Designing an antibody against a DUF2188 domain-containing protein

The starting design is an antibody Fv that sits across strands and loops of its target, a DUF2188 domain-containing protein.

Target: MSNKERKIYHVTKDGDQWKVKSPSNQRASGRHEKKQQAIEQARDLAKSQDFSQVIVHGLDGRIQNEWTYGKDPYPPKG

Starting design: VH: QVQLVQSGSEVKKPGASVTVSCKASGYTVTNNAIHWVRQAPGQGLEWIGWIYLADDFVNYGQKFEDRVSMTRETSISTAYMELRSLRSDDTAVYYCLTYPVERDRLEDYWGQGTLVTVSS VL: DIQMTQSPSTLSASVGDRVTITCRASQTVNGELAWYQQKPGKAPNILIYKASNLANGVPARFSGGGSGTEFTLTISGLQPDDFATYYCQQEDSLPLTFGQGTKVEIK

Backbone model:
């Protein structure tokens, strides 16, 4: 059950800052003045996980950048 | 051929809740966001929020934050929007939409809309 | 909230005309502006994103311009398919907000 869900760190703009957050965490992992700083933290956190992603969102939710780390135990079909 | 299919229209009384579903087919949207937008009769568009379908990450408009819940069922590629404590000014067509990942140019896919009527 | 104000609210034009719709934001939106077209009884569809980029499948007669707080949608050589309502939307700040719409009608 739980091994079908990857850990996703979402990078979003929150006011004048950039927030790193995963829904599985109660609190944000970090807040940064610059987008690149948030991305760097998110990628570092993701690399410590068995299977993870970093998703950078525009305010409309559209994916601007993404990275995948580790091996998907259940790869998408097709 | 991406297609978003929404649940049917609803008639509700003030104080009730409504849930609108949005099922994706022809495209895997699990690695993407679903937005919800509404349009009151004869009026313009109003953004409600979005949910990322791979997990429960949500982003709600402040106006709706205390009354809306967005959820997903990844196994059937379906997003849900619940709006609680309905009032007559919530009468609108509710749309879901998504923006597939694109290398060249942006495109959007919208559901057909769900009319929610709130009346005594 | 960023207020988006479109002008005109309604515009009458003939096939072949060049029409321009204006969208003004209450503060700078840093070029994060989209335009949507909506026909009666249908969902909207995107025309322009990031102020001037044509969305996929959108005819070249549509163009977007402007910066800061002032943006335009121009239709060069209006076609019968273009009689619709047009909305701008800013994507720079939450909540995402739309203009009130501009209805383009046949003269």
């Amino acid at each position: 059950m739980s091994n079908k869900e990857r850990k996703i760190y979402h990078v979003t703009k929150d006011g004048d800052q950039w927030k790193v957050k995963s829904p599985s965490n109660q609190r944000a992992s970090g807040r940064h003045e610059k987008k690149q700083q948030a991305i760097e933290q998110a990628r570092d956190l993701a690399k410590s996980q068995d299977f993870s992603q970093v998703i950078v969102h525009g305010l409309d939710g559209r994916i601007q950048n993404e990275w995948t780390y580790g091996k998907d135990p259940y790869p998408p079909k097709g | 051929q991406v297609q978003l299919v929404q649940s049917g229209s609803e008639v509700k009384k003030p104080g009730a809740s409504v849930t609108v579903s949005c099922k994706a087919s022809g495209y895997t949207v699990t690695n993407n966001a679903i937005h919800w937008v509404r349009q009151a009769p004869g009026q313009g568009l109003e953004w409600i929020g979005w949910i990322y379908l791979a997990d429960d990450f949500v982003n709600y408009g402040q106006k709706f934050e205390d009354r809306v819940s967005m959820t997903r069922e990844t196994s059937i590629s379906t997003a849900y929007m619940e709006l609680r404590s309905l009032r007559s000014d919530d009468t609108a067509v509710y749309y879901c939409l998504t923006y597939p990942v694109e290398r060249d140019r942006l495109e959007d896919y919208w559901g057909q809309g769900t009319l929610v009527t709130v009346s005594s | 909230d960023i207020q988006m104000t479109q002008s005109p609210s309604t515009l009458s034009a003939s096939v072949g005309d060049r029409v321009t719709i204006t969208c003004r934001a209450s503060q700078t939106v840093n070029g994060e502006l989209a335009w949507y077209q909506q026909k009666p009884g249908k969902a909207p569809n995107i025309l322009i994103y990031k102020a001037s980029n044509l969305a996929n499948g959108v005819p070249a007669r549509f163009s977007g311009g402007g910066s800061g707080t002032e943006f335009t949608l121009t239709i060069s050589g209006l076609q019968p398919d273009d009689f619709a309502t047009y909305y701008c939307q800013q994507e720079d700040s939450l909540p995402l907000t739309f203009g009130q719409g501009t209805k383009v009608e046949i003269k």

Numbering is sequential along each chain. Heavy-chain CDR-H2 covers the strands around target H10, while both chains surround the target loop from L59 to R62. All structures and effects on binding here are computed, not measured.

1. Problem: Heavy-chain F57 rests on target H10, T12, K21 and P23. Is predicted binding enhanced by F57Q? Solution: No, diminished. No reliable pose emerges, and polar glutamine probably covers this patch less well than a flat ring.

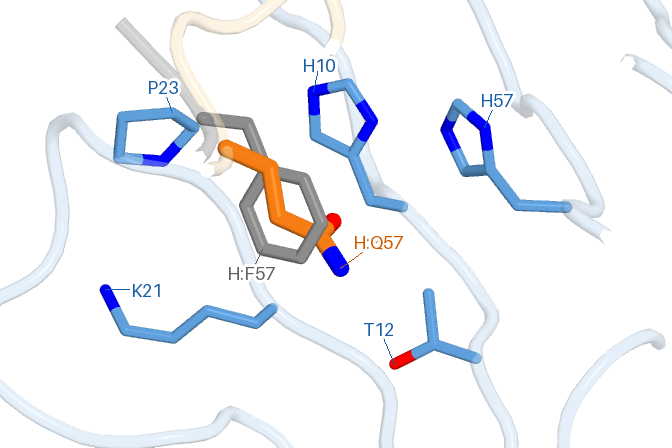
Heavy-chain F57Q overlaid on the earlier pose, old side chain gray and new orange, with target H10, T12, K21 and P23 in blue. Here and below, any dashes link polar atoms that lie close in one sampled model; the text goes by what most predictions agree on, which may be fewer bonds.

2. Problem: Heavy-chain L106 lies against target R62. Is complex formation favoured or disfavoured by L106E? Solution: Disfavoured in the prediction, with an uncertain pose. Although glutamate could pair with arginine, nonpolar contact seems more useful here.

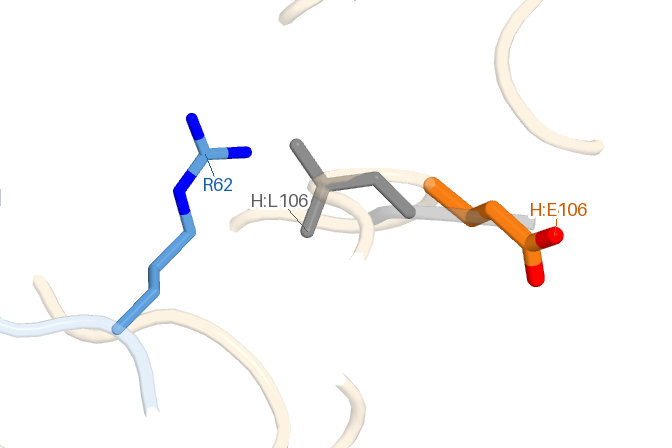
Heavy-chain L106E overlaid on the earlier pose, beside target R62.

3. Problem: Judge heavy-chain F57Y, which adds a hydroxyl to the ring over target H10 and P23: does predicted binding drop? Solution: Yes, it drops. The placement is unreliable, but the hydroxyl may lack room or a partner.

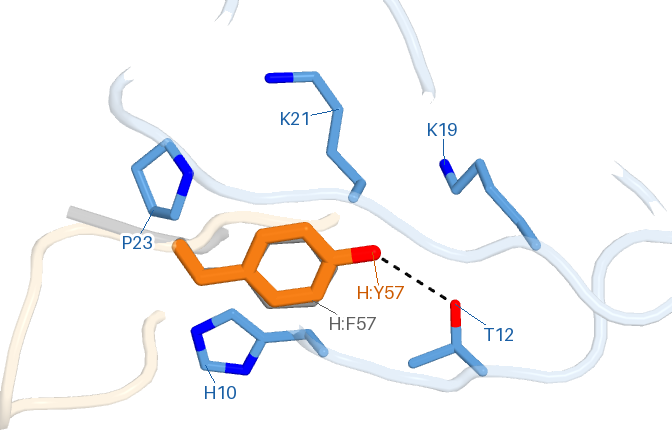
Heavy-chain F57Y with target H10, T12, K19, K21 and P23.

4. Problem: Heavy-chain F57 covers the target H10 patch, and heavy-chain Y99 meets target R62. Do F57M and Y99F together reduce predicted binding? Solution: Yes, they reduce it. The design finds no dependable pose, and either the lost ring or the lost hydroxyl could be responsible.

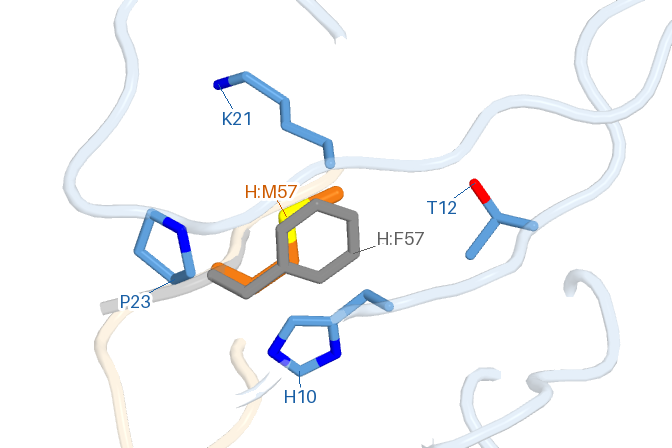
Heavy-chain F57M with target H10, T12, K21 and P23.

5. Problem: Heavy-chain F57P replaces the same ring over target H10. Is predicted binding better or worse than in the running best? Solution: Worse, so the starting design stays. The pose is uncertain; proline probably covers less surface and may distort the loop.

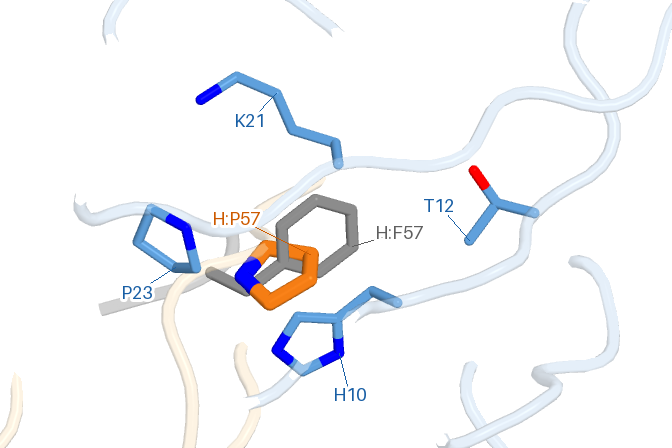
Heavy-chain F57P overlaid on the earlier pose, with target H10, T12, K21 and P23.

6. Problem: Light-chain E91 forms a salt bridge with target R62 but lies against like-charged target D60, and light-chain L94 touches target L59. Evaluate E91L with L94F: better binder, worse binder, or equivalent? Solution: A far better predicted binder, and the new running best. Light-chain L91 meets target D60, and light-chain F94 meets target L59. Light-chain D92 gains a salt bridge to target K13 and heavy-chain Y99 reaches target D60, while heavy-chain W50 and Y52 lose some contacts. Relieved repulsion and broader nonpolar packing may both contribute.

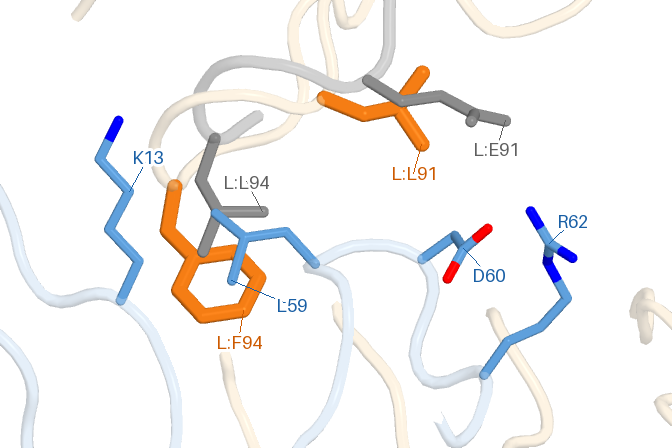
Light-chain E91L and L94F with target K13, L59, D60 and R62.

7. Problem: Light-chain L96 also touches target L59. Is predicted binding enhanced by L96W? Solution: No, greatly diminished. The design has no convincing placement, perhaps because tryptophan is too bulky beside this target loop.

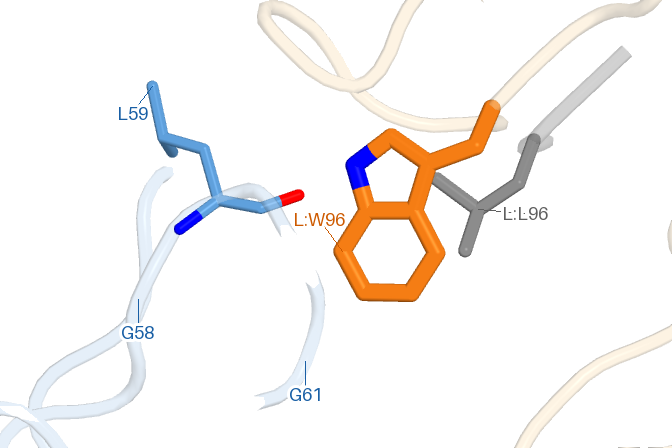
Light-chain L96W with target G58, L59 and G61.

8. Problem: Heavy-chain Y52 contacts target H10, I55 and H57. Is complex formation favoured or disfavoured by Y52F? Solution: Favoured in the prediction, and the edit is kept. The ring retains those contacts and regains target I63. This partly nonpolar patch probably prefers a ring without a hydroxyl.

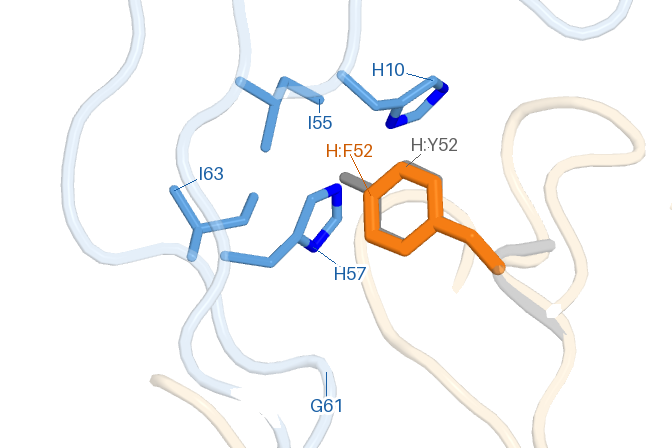
Heavy-chain Y52F with target H10, I55, H57 and I63.

9. Problem: Judge light-chain F94L, which returns the ring on target L59 to leucine: does predicted binding drop? Solution: Yes, it drops sharply. Leucine makes no lasting target contact, suggesting that phenylalanine's reach matters even with light-chain L91 in place.

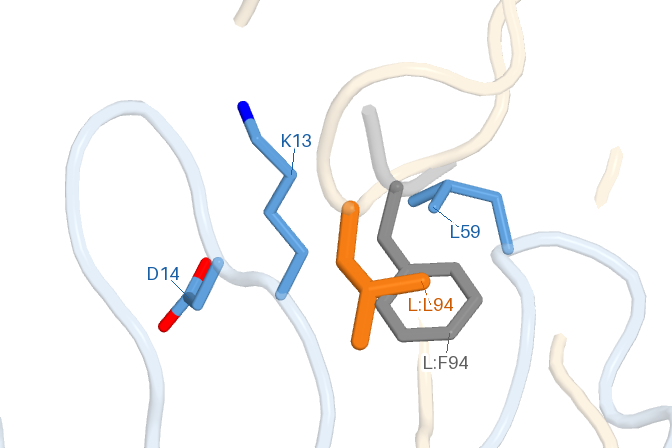
Light-chain F94L with target K13, D14 and L59.

10. Problem: Heavy-chain A54 only grazes target I8. Does A54L reduce predicted binding? Solution: No, binding holds. Leucine now rests against target I8, but the added contact brings no clear gain, and the edit is not kept.

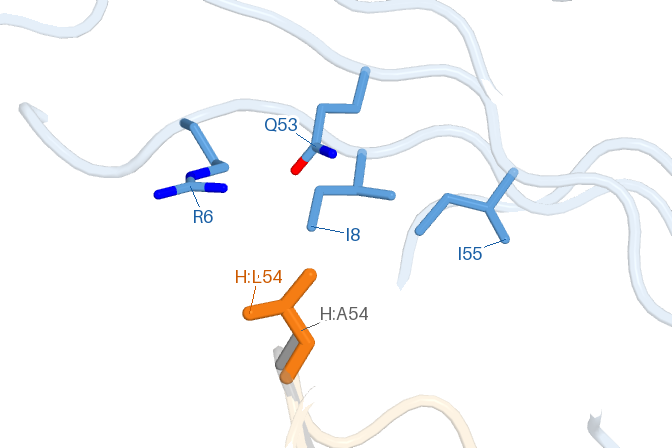
Heavy-chain A54L with target R6, I8, Q53 and I55.

11. Problem: Heavy-chain N59 brushes target K19, and heavy-chain Y99 lies on target D60 and R62. Do N59T and Y99P leave predicted binding better or worse than in the running best? Solution: Far worse. The threonine has no stable contact, and the proline scarcely reaches target D60. Heavy-chain L106 and light-chain L91 lose their packing, the salt bridge to target K13 breaks, and light-chain K50 approaches like-charged target R62. Proline may reshape CDR-H3, though the edits' effects cannot be separated.

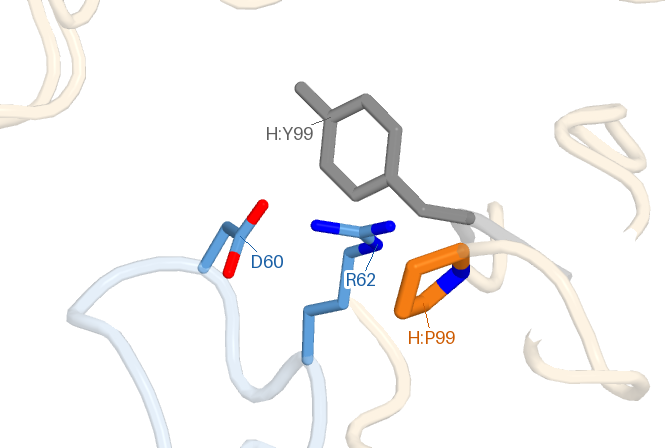
Heavy-chain Y99P with target D60 and R62.

12. Problem: Heavy-chain P100 skims target R62. Evaluate P100S: better binder, worse binder, or equivalent? Solution: Equivalent in the prediction, and not kept. Serine makes no persistent contact, so the original touch probably contributes little.

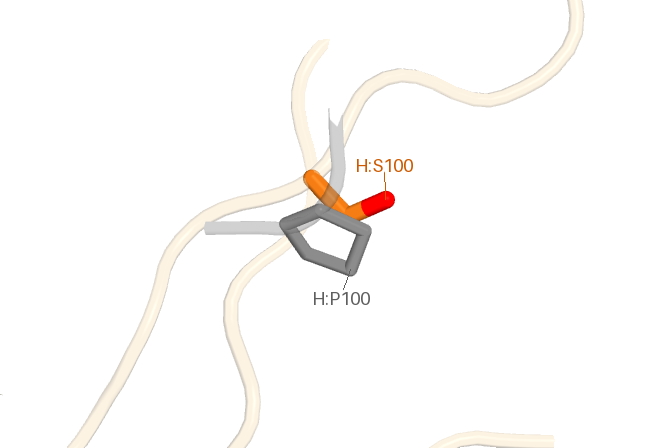
Heavy-chain P100S, with no target residue near enough to draw.

13. Problem: Heavy-chain N59 brushes target K19, and light-chain D92 pairs with target K13. Is predicted binding enhanced by N59D with D92A? Solution: No, greatly diminished. A salt bridge to target K19 appears as the one to K13 goes, and the light chain gains hydrogen bonds to target D14 and G15. However, heavy-chain A33, W50 and D55 lose contacts with target G61, L59 and H10, respectively. These losses probably outweigh the gains, though neither edit can be singled out.

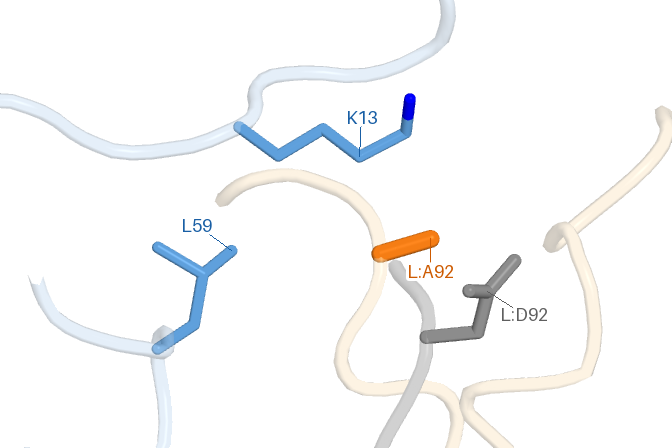
Light-chain D92A with target K13 and L59.

14. Problem: Light-chain D92H alone replaces the acidic partner of target K13. Is complex formation favoured or disfavoured? Solution: Disfavoured in the prediction. Histidine lies against target G15 with a backbone hydrogen bond, and further hydrogen bonds appear elsewhere. They apparently do not repay the lost salt bridge.

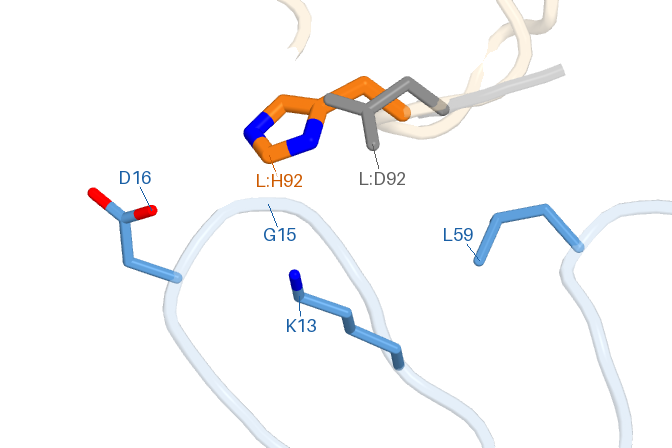
Light-chain D92H with target K13, G15, D16 and L59.

15. Problem: Heavy-chain D56 only just reaches target P23. Judge D56G: does predicted binding drop? Solution: No, it climbs, and the edit joins the running best. Glycine has the same faint contact, so contacts do not explain the gain. It may let the loop turn more easily.

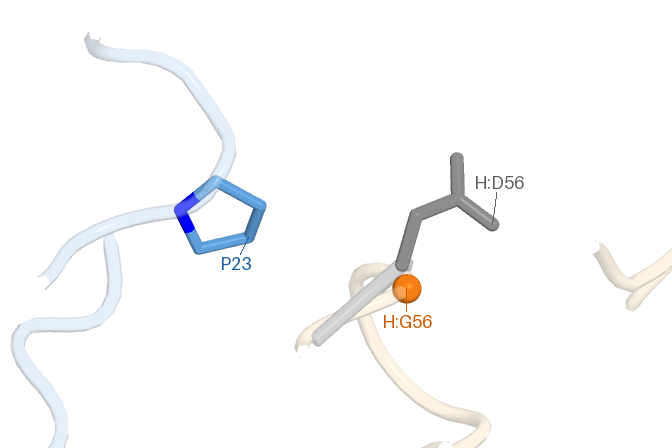
Heavy-chain D56G with target P23.

16. Problem: Heavy-chain F52 covers target H10, I55, H57 and I63, while heavy-chain N59 grazes target T12 and K19. Do F52L and N59E reduce predicted binding? Solution: Yes, they reduce it greatly. Glutamate forms salt bridges with target K19 and K21, but leucine only brushes target H10 and H57. Heavy-chain A33, W50 and D55 lose the same contacts as in design 13. The missing ring, a pull from the new acid, or both could be responsible.

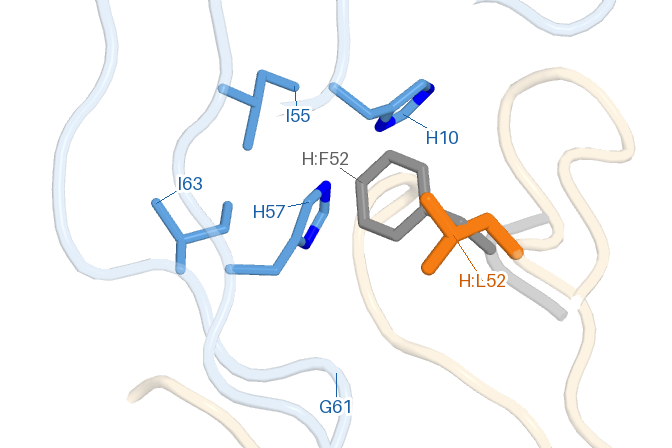
Heavy-chain F52L with target H10, I55, H57 and I63.

17. Problem: Heavy-chain V101 lightly touches target R62. Does V101I leave predicted binding better or worse than in the running best? Solution: Neither; binding looks about equal, and the edit is not kept. Isoleucine holds no consistent contact, suggesting a peripheral position.

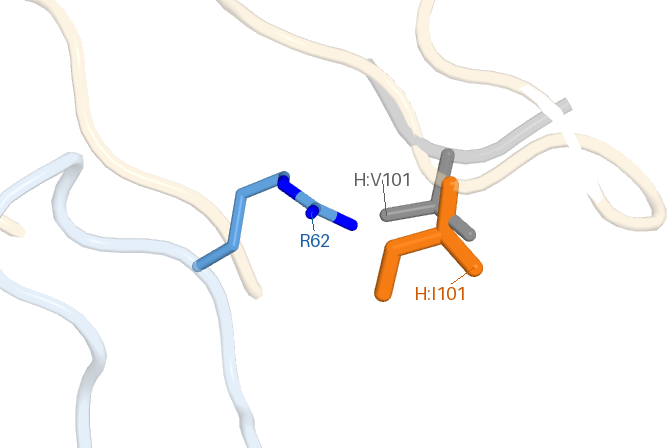
Heavy-chain V101I with target R62.

The best overall is design 15, which carries heavy-chain Y52F and D56G with light-chain E91L and L94F. Its interface is confidently modelled, and it is predicted to bind far better than the start.

Final design: VH: QVQLVQSGSEVKKPGASVTVSCKASGYTVTNNAIHWVRQAPGQGLEWIGWIFLADGFVNYGQKFEDRVSMTRETSISTAYMELRSLRSDDTAVYYCLTYPVERDRLEDYWGQGTLVTVSS VL: DIQMTQSPSTLSASVGDRVTITCRASQTVNGELAWYQQKPGKAPNILIYKASNLANGVPARFSGGGSGTEFTLTISGLQPDDFATYYCQQLDSFPLTFGQGTKVEIK

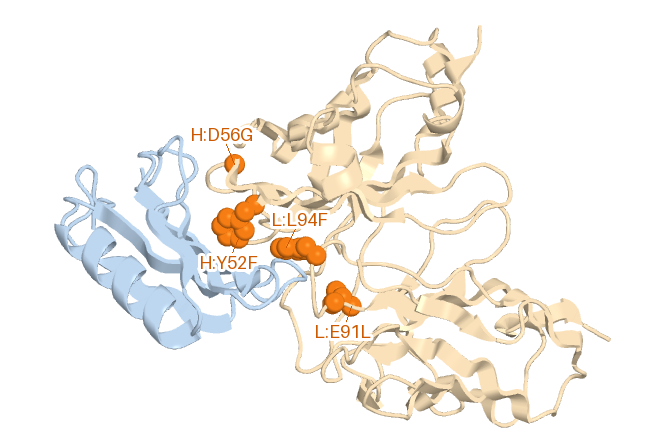
The final complex, target pale blue and binder pale orange, with side chains that differ from the start as orange spheres.

On the target's strands, the predictions favour phenylalanine at heavy-chain 52 and 57, where even tyrosine does worse. Nearby, heavy-chain D55 hydrogen-bonds to target H10, and glycine is preferred to aspartate at heavy-chain 56. Heavy-chain A33, H35, W50, Y99 and L106 hold the target loop from L59 to R62. On the light chain, the favoured set is F94 and L96 against target L59, uncharged L91 beside target D60 (introduced only together with F94), and acidic D92 facing target K13.

The predictions argue against tryptophan at light-chain 96, glutamate at heavy-chain 106, and giving up the interface rings. Added contacts are not enough in themselves: both designs with an acid at heavy-chain 59, each carrying a second edit, gain salt bridges there yet lose central contacts and are predicted to bind far worse.